Engineer: The target is gamma-glutamylcyclotransferase from Morchella.

Target sequence: MSSLPRTYYFAYGSNLWRTQMRQRCPQSTLIGTGLLPSYCWFIYTRGYANIRSSAPDDCYGVVYSLTDTDIALLDGYEGAPYVYERVLRDVQMLDDGRVLRCVVYIDRNVKEGVVREEYIKKINDGLKDAYEIPEWWIKRYVRPYVPAVA

Starting binder: DIDLSKVKNVAMKLDEEKNTLSVVLEVEGKKYSFVYDFDTQEVTASTPDSKLVKELKDYVKSFGQN

Folding the sequences together gives this model.
Amino acid sequence: MSSLPRTYYFAYGSNLWRTQMRQRCPQSTLIGTGLLPSYCWFIYTRGYANIRSSAPDDCYGVVYSLTDTDIALLDGYEGAPYVYERVLRDVQMLDDGRVLRCVVYIDRNVKEGVVREEYIKKINDGLKDAYEIPEWWIKRYVRPYVPAVA
Amino acid sequence: DIDLSKVKNVAMKLDEEKNTLSVVLEVEGKKYSFVYDFDTQEVTASTPDSKLVKELKDYVKSFGQN
Repeated sequence: MSSLPRTYYFAYGSNLWRTQMRQRCPQSTLIGTGLLPSYCWFIYTRGYANIRSSAPDDCYGVVYSLTDTDIALLDGYEGAPYVYERVLRDVQMLDDGRVLRCVVYIDRNVKEGVVREEYIKKINDGLKDAYEIPEWWIKRYVRPYVPAVA
Repeated sequence: DIDLSKVKNVAMKLDEEKNTLSVVLEVEGKKYSFVYDFDTQEVTASTPDSKLVKELKDYVKSFGQN
């Protein structure tokens, strides 16, 4: 009998903020920074992060390893499957280029919106934690929606 | 503080028109119903507030927030 199964999870929203991720998913471990190809990051109508298919664009984020208990909790935080839906996508790790099959949460609602005030800090703290995400990508894809905070 | 790993998410329903998420949680065999309004960011419960219900409201208030 194998040990408890582990699932890779690609975070691109407020779960970039490691303090929050440890609280939400207590058994999670950080694997590293990754790239989800052909997805465009934006703020959608509910005021939180979302991504949509977009061939010329890429989405940076971090990959965590989750237990089954962690993924059950995470589904709640994501409102899955009714708000965000769990999908499986290949993520390329920045450190060595290996490809990991990751859970990703995507809302089918791809309409752009305005960031919620209380979410701004979470994204900025997450980006500080995910320091390997390139500044050019943050400026191009995140800053049009989410201002930097001092 | 409640151990959230012992809280079972029994049911969810999204109402796109009202922009609300209805949630049923089960703790120690008892079910608790909540409605989270994404526009107002308020959670209402079907049962009167107790320490447990207030903790579950806070938990539900974090739902659907990627």

Analyst: Every structure and binding outcome here is a prediction from a modeled interface, not a measurement.

Engineer: What does the binder swap F38W do?

Analyst: Predicted binding is essentially unchanged, so the parent sequence, the best design so far, keeps F38. Either ring at this loop position rests against target R46 and V83, while the backbone hydrogen-bonds to target R116. The larger ring seems to fit without adding anything.

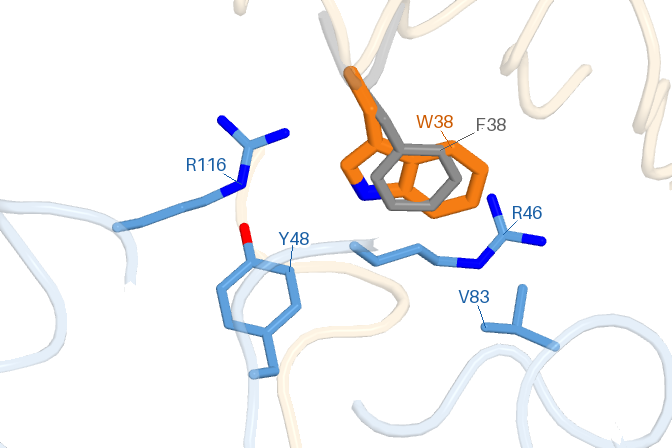
F38W beside target R46, V83 and R116, with the old side chain gray, the new one orange and target residues blue. Only one of the repeated predictions is pictured each time, with dashes for its possible hydrogen bonds; some don't hold up in repeat predictions, and the text doesn't count them.

Engineer: What about N19R/N66G?

Analyst: That pair ranks far lower. Strand residue 19 loses its hydrogen bond to target R46, plausibly through repulsion between arginines, and binder E16 loses its salt bridge there. At the binder's tip, glycine keeps backbone bonds but gives up the side chain nestled among target Y12, E78 and Y84. Either swap could be responsible.

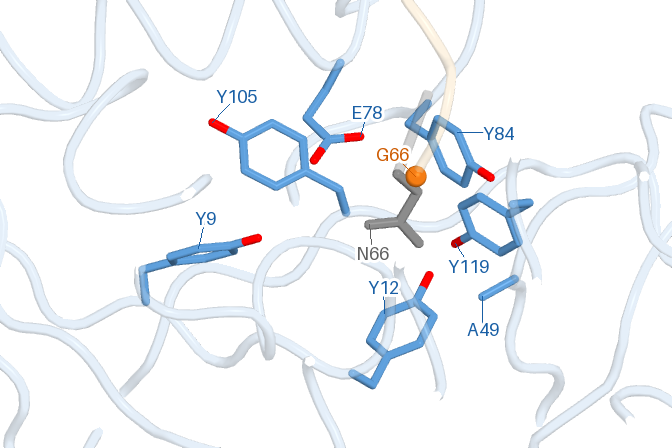
N66G among target Y12, A49, E78 and Y84.

Engineer: How does F63L fare?

Analyst: It is disfavored by the calculation. In the binder's tail, F63 lies against target G76, whereas leucine leans on Y77, and binder F38 loses touch with target V83. A flat ring may better cover the backbone that a glycine leaves exposed.

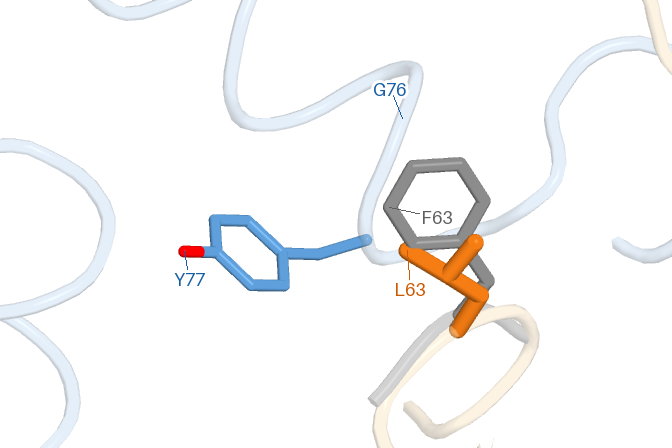
F63L next to target G76 and Y77.

Engineer: And M12E, in the first strand?

Analyst: Predicted binding is sharply reduced. Methionine sits against target G79 and Y82, but with glutamate the binder has no reliable placement. The likely cost is putting a charge where a nonpolar side chain covers an aromatic patch.

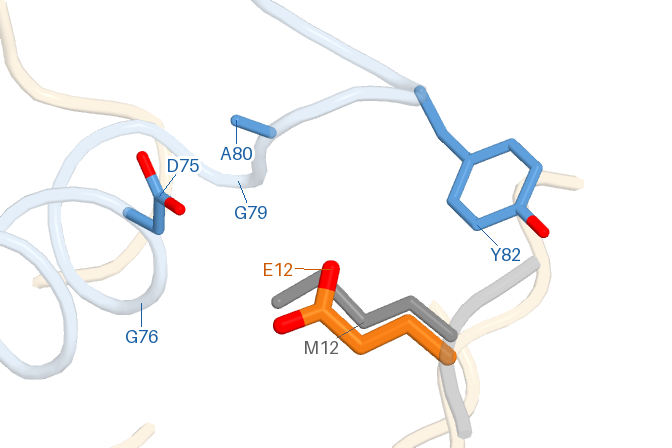
M12E with target G79, A80 and Y82.

Engineer: What happens in the trial of G64D?

Analyst: It ranks much lower. This tail position keeps its backbone bond to target Y77, and aspartate adds contact with Y48 and V83. However, binder L14 leaves target V83, and the bonds from binder E16 to target R46 and binder Q65 to target Y48 disappear. A side chain here may crowd the interface.

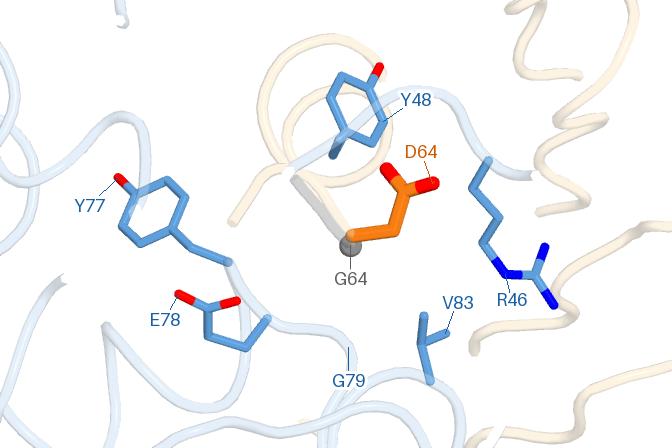
G64D near target Y48, Y77 and V83.

Engineer: How about F63A?

Analyst: The swap is computed to be unfavorable. Alanine only grazes target G76, Y77 and G79, and hydrogen bonds to target R116 and Y48 are lost elsewhere. Together with the leucine result, this suggests the ring's broad face matters.

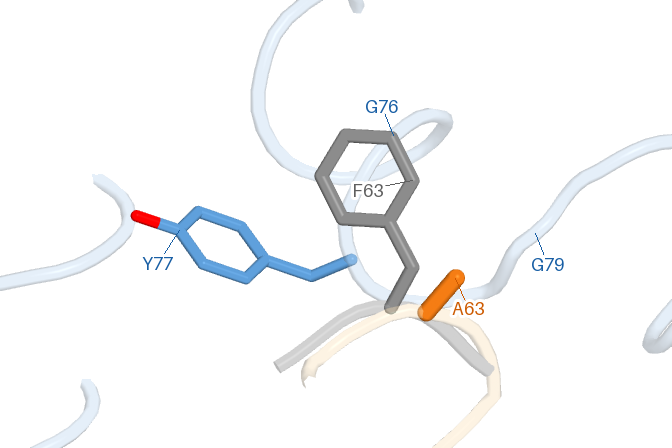
F63A beside target G76, Y77 and G79.

Engineer: What comes of M12I/F38H?

Analyst: The calculation strongly disfavors it. Isoleucine still meets target G79 and Y82. Histidine hydrogen-bonds to target R46 but gives up phenylalanine's packing against R46 and V83, and binder L21 also leaves V83. Weaker nonpolar coverage could explain the drop, though neither swap is isolated.

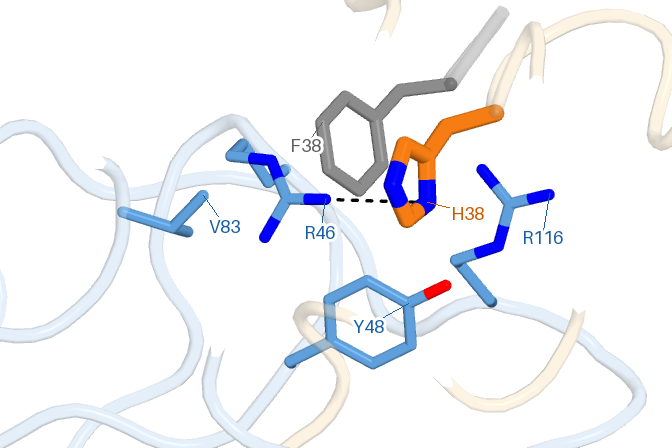
F38H with target R46, V83 and R116.

Engineer: And L4K/Q65E?

Analyst: This ranks higher and becomes the parent sequence. In the tail, E65 trades glutamine's hydrogen bond to target Y48 for salt bridges with R24 and K122, a sensible charge match. Loop residue 4 only brushes target L73 and Y77, before and after. This trial cannot divide the credit.

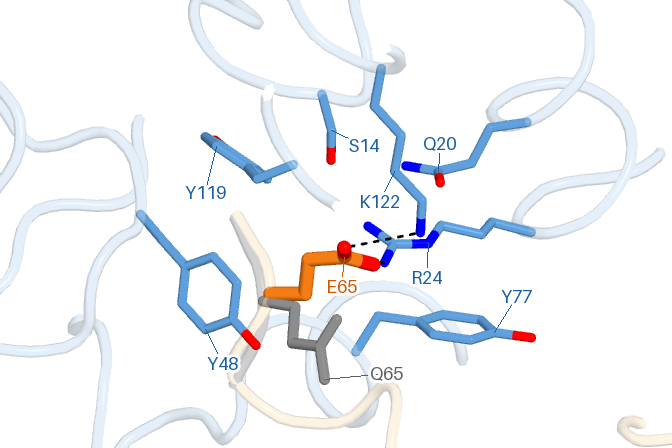
Q65E among target R24, Y48, Y119 and K122.

Engineer: What if E65Q restores the glutamine while K4 stays?

Analyst: It ranks about the same, so the parent sequence retains E65. The salt bridges vanish and the hydrogen bond to target Y48 returns. Those bridges therefore seem dispensable, and K4 may contribute to the earlier gain, although its contacts do not show how.

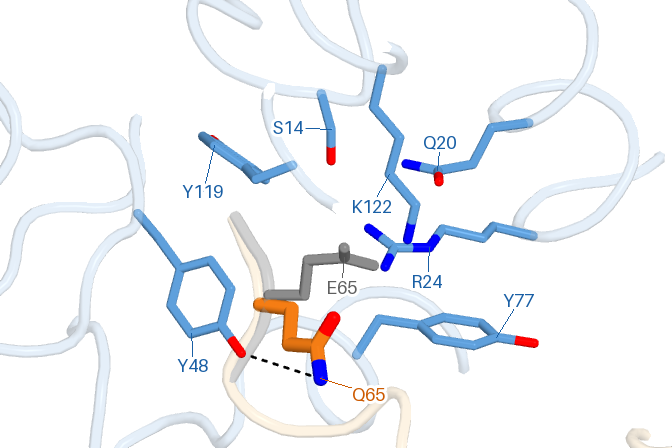
E65Q beside target R24, Y48 and K122.

Engineer: How does G64M do?

Analyst: Predicted binding is greatly reduced. Methionine reaches target V83, but binder F38 loses that contact, and binder E65 loses its backbone bond to target Y77. With both charged and nonpolar replacements disfavored, glycine's small size or backbone freedom is probably what suits this spot.

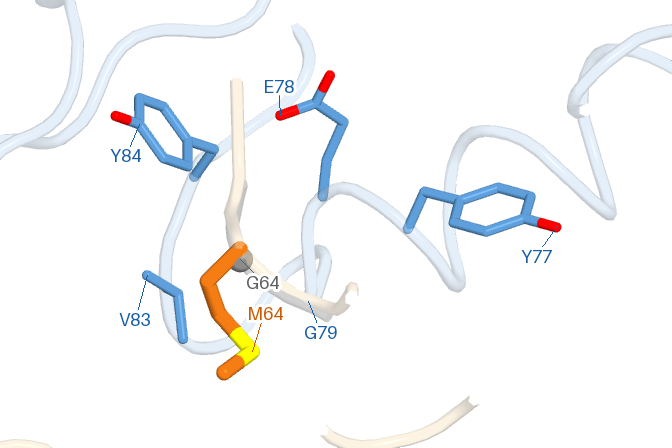
G64M near target Y77, G79 and V83.

Engineer: What about E16Y/E65A?

Analyst: That combination ranks far lower. It removes the loop carboxylates that pair with target R46, from position 16, and with target R24 and K122, from 65. No dependable bound arrangement emerges, so the effect cannot be traced to either swap.

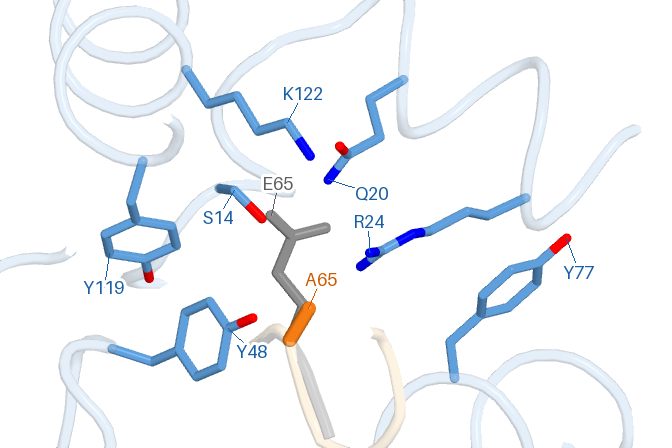
E65A with target R24, Y48 and K122.

Engineer: And Y36W, in the third strand?

Analyst: It is computed to be highly unfavorable. Tyrosine hydrogen-bonds to target R116 in the parent sequence, while tryptophan leaves the binder's position uncertain. The bulkier ring may not fit, but there are no trustworthy contacts to confirm that.

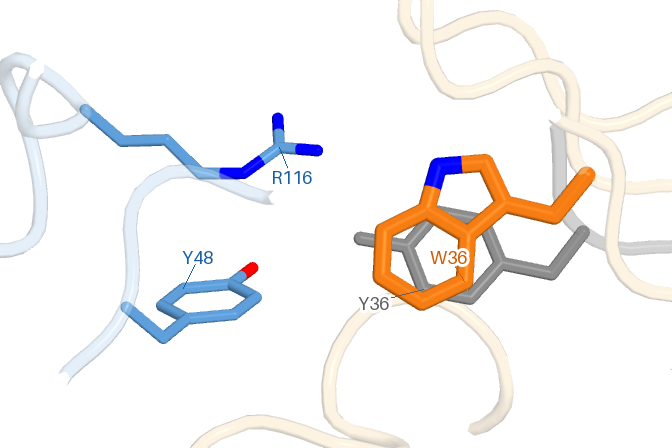
Y36W with target Y48 and R116.

Engineer: What does N19D do?

Analyst: Predicted binding is improved, and D19 joins the parent sequence. The hydrogen bond from this second-strand position to target R46 becomes a salt bridge. Aspartate is nearly the same shape as asparagine, so the complementary charge is the likely benefit.

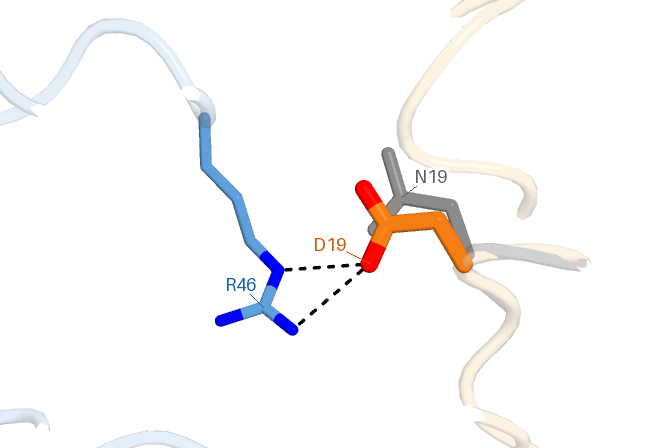
N19D beside target R46.

Engineer: How does the trial of Q41E/E65V turn out?

Analyst: It ranks lower. On the fourth strand, E41 adds a salt bridge to its contact with target R116, but sits near the negative E118. Valine at 65 still touches target Y48 and Y119 while giving up the bridges to R24 and K122. Repulsion, the loss of a polar side chain, or both may outweigh the new pairing.

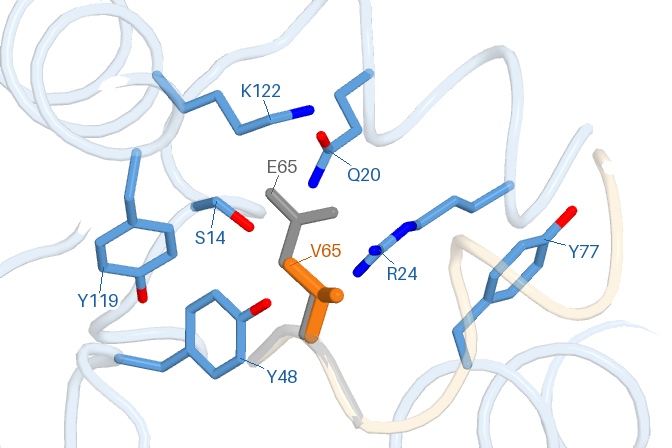
E65V among target R24, Y48, Y119 and K122.

Engineer: What about N66M?

Analyst: The calculation disfavors it. Methionine occupies the same pocket and extends its packing to target A49 and Y105, but loses asparagine's hydrogen bonds to Y12 and the A49 backbone. The pocket appears to value polar partners over extra bulk.

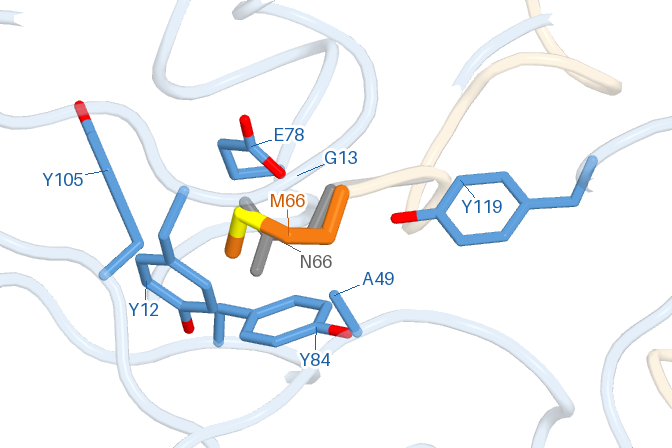
N66M surrounded by target Y12, A49, Y84 and Y105.

Engineer: And Y36K?

Analyst: It is favored by the calculation and enters the parent sequence. Lysine gives up the hydrogen bond to target R116 and only skims Y48, while binder Q41 gains a hydrogen bond to target Y48. The benefit may be indirect, as lysine's own contacts do not explain it. Losing the R116 bond is thus unlikely to account for the tryptophan result by itself.

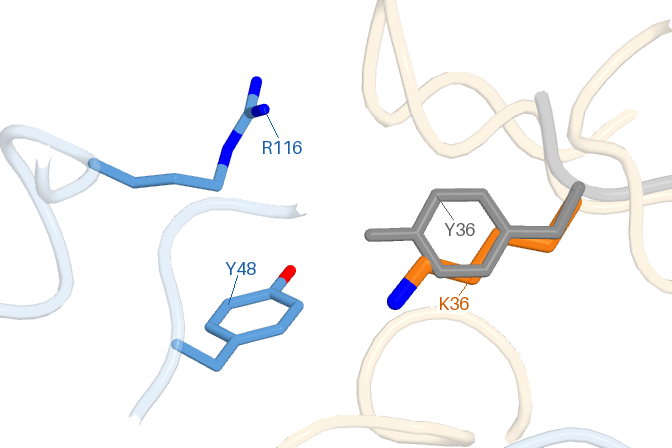
Y36K near target Y48 and R116.

Engineer: Which design is best overall?

Analyst: The one carrying L4K/N19D/Y36K/Q65E, which ranks far above the start and has a confidently predicted interface.

Final binder: DIDKSKVKNVAMKLDEEKDTLSVVLEVEGKKYSFVKDFDTQEVTASTPDSKLVKELKDYVKSFGEN

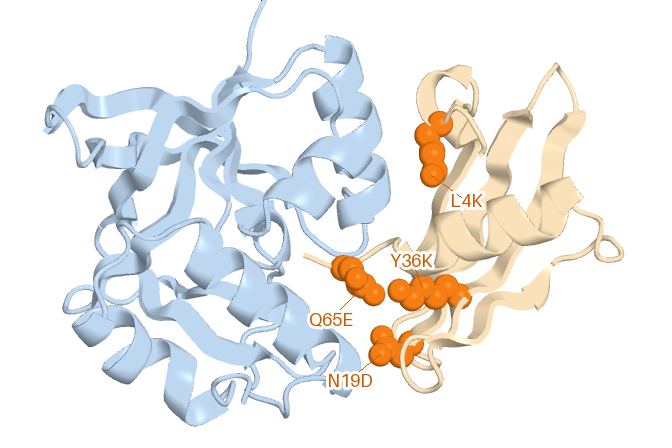
The whole final complex, with the target pale blue, the binder pale orange and side chains that differ from the start as orange spheres.

Engineer: What does this target want from a binder?

Analyst: The predictions favor a tail whose backbone hydrogen-bonds to target S14, R24, Y77 and Y119. In that tail they prefer an aromatic ring at 63 over target G76, glycine at 64, glutamate or glutamine at 65, and asparagine at 66 to bond with target Y12 and A49.

On the binder's body, they favor nonpolar coverage of target G79, Y82 and V83 by M12, L14, L21 and a large aromatic residue at 38, while helix residues Y59 and S62 rest on target Y77. Aspartate at 19 complements target R46, and lysine is preferred at 36 despite little direct contact.

The calculations argue against a negative charge at binder position 12, tryptophan at 36, smaller aliphatic residues at 63, a side chain at 64, and trading the hydrogen bonds at 66 for nonpolar bulk.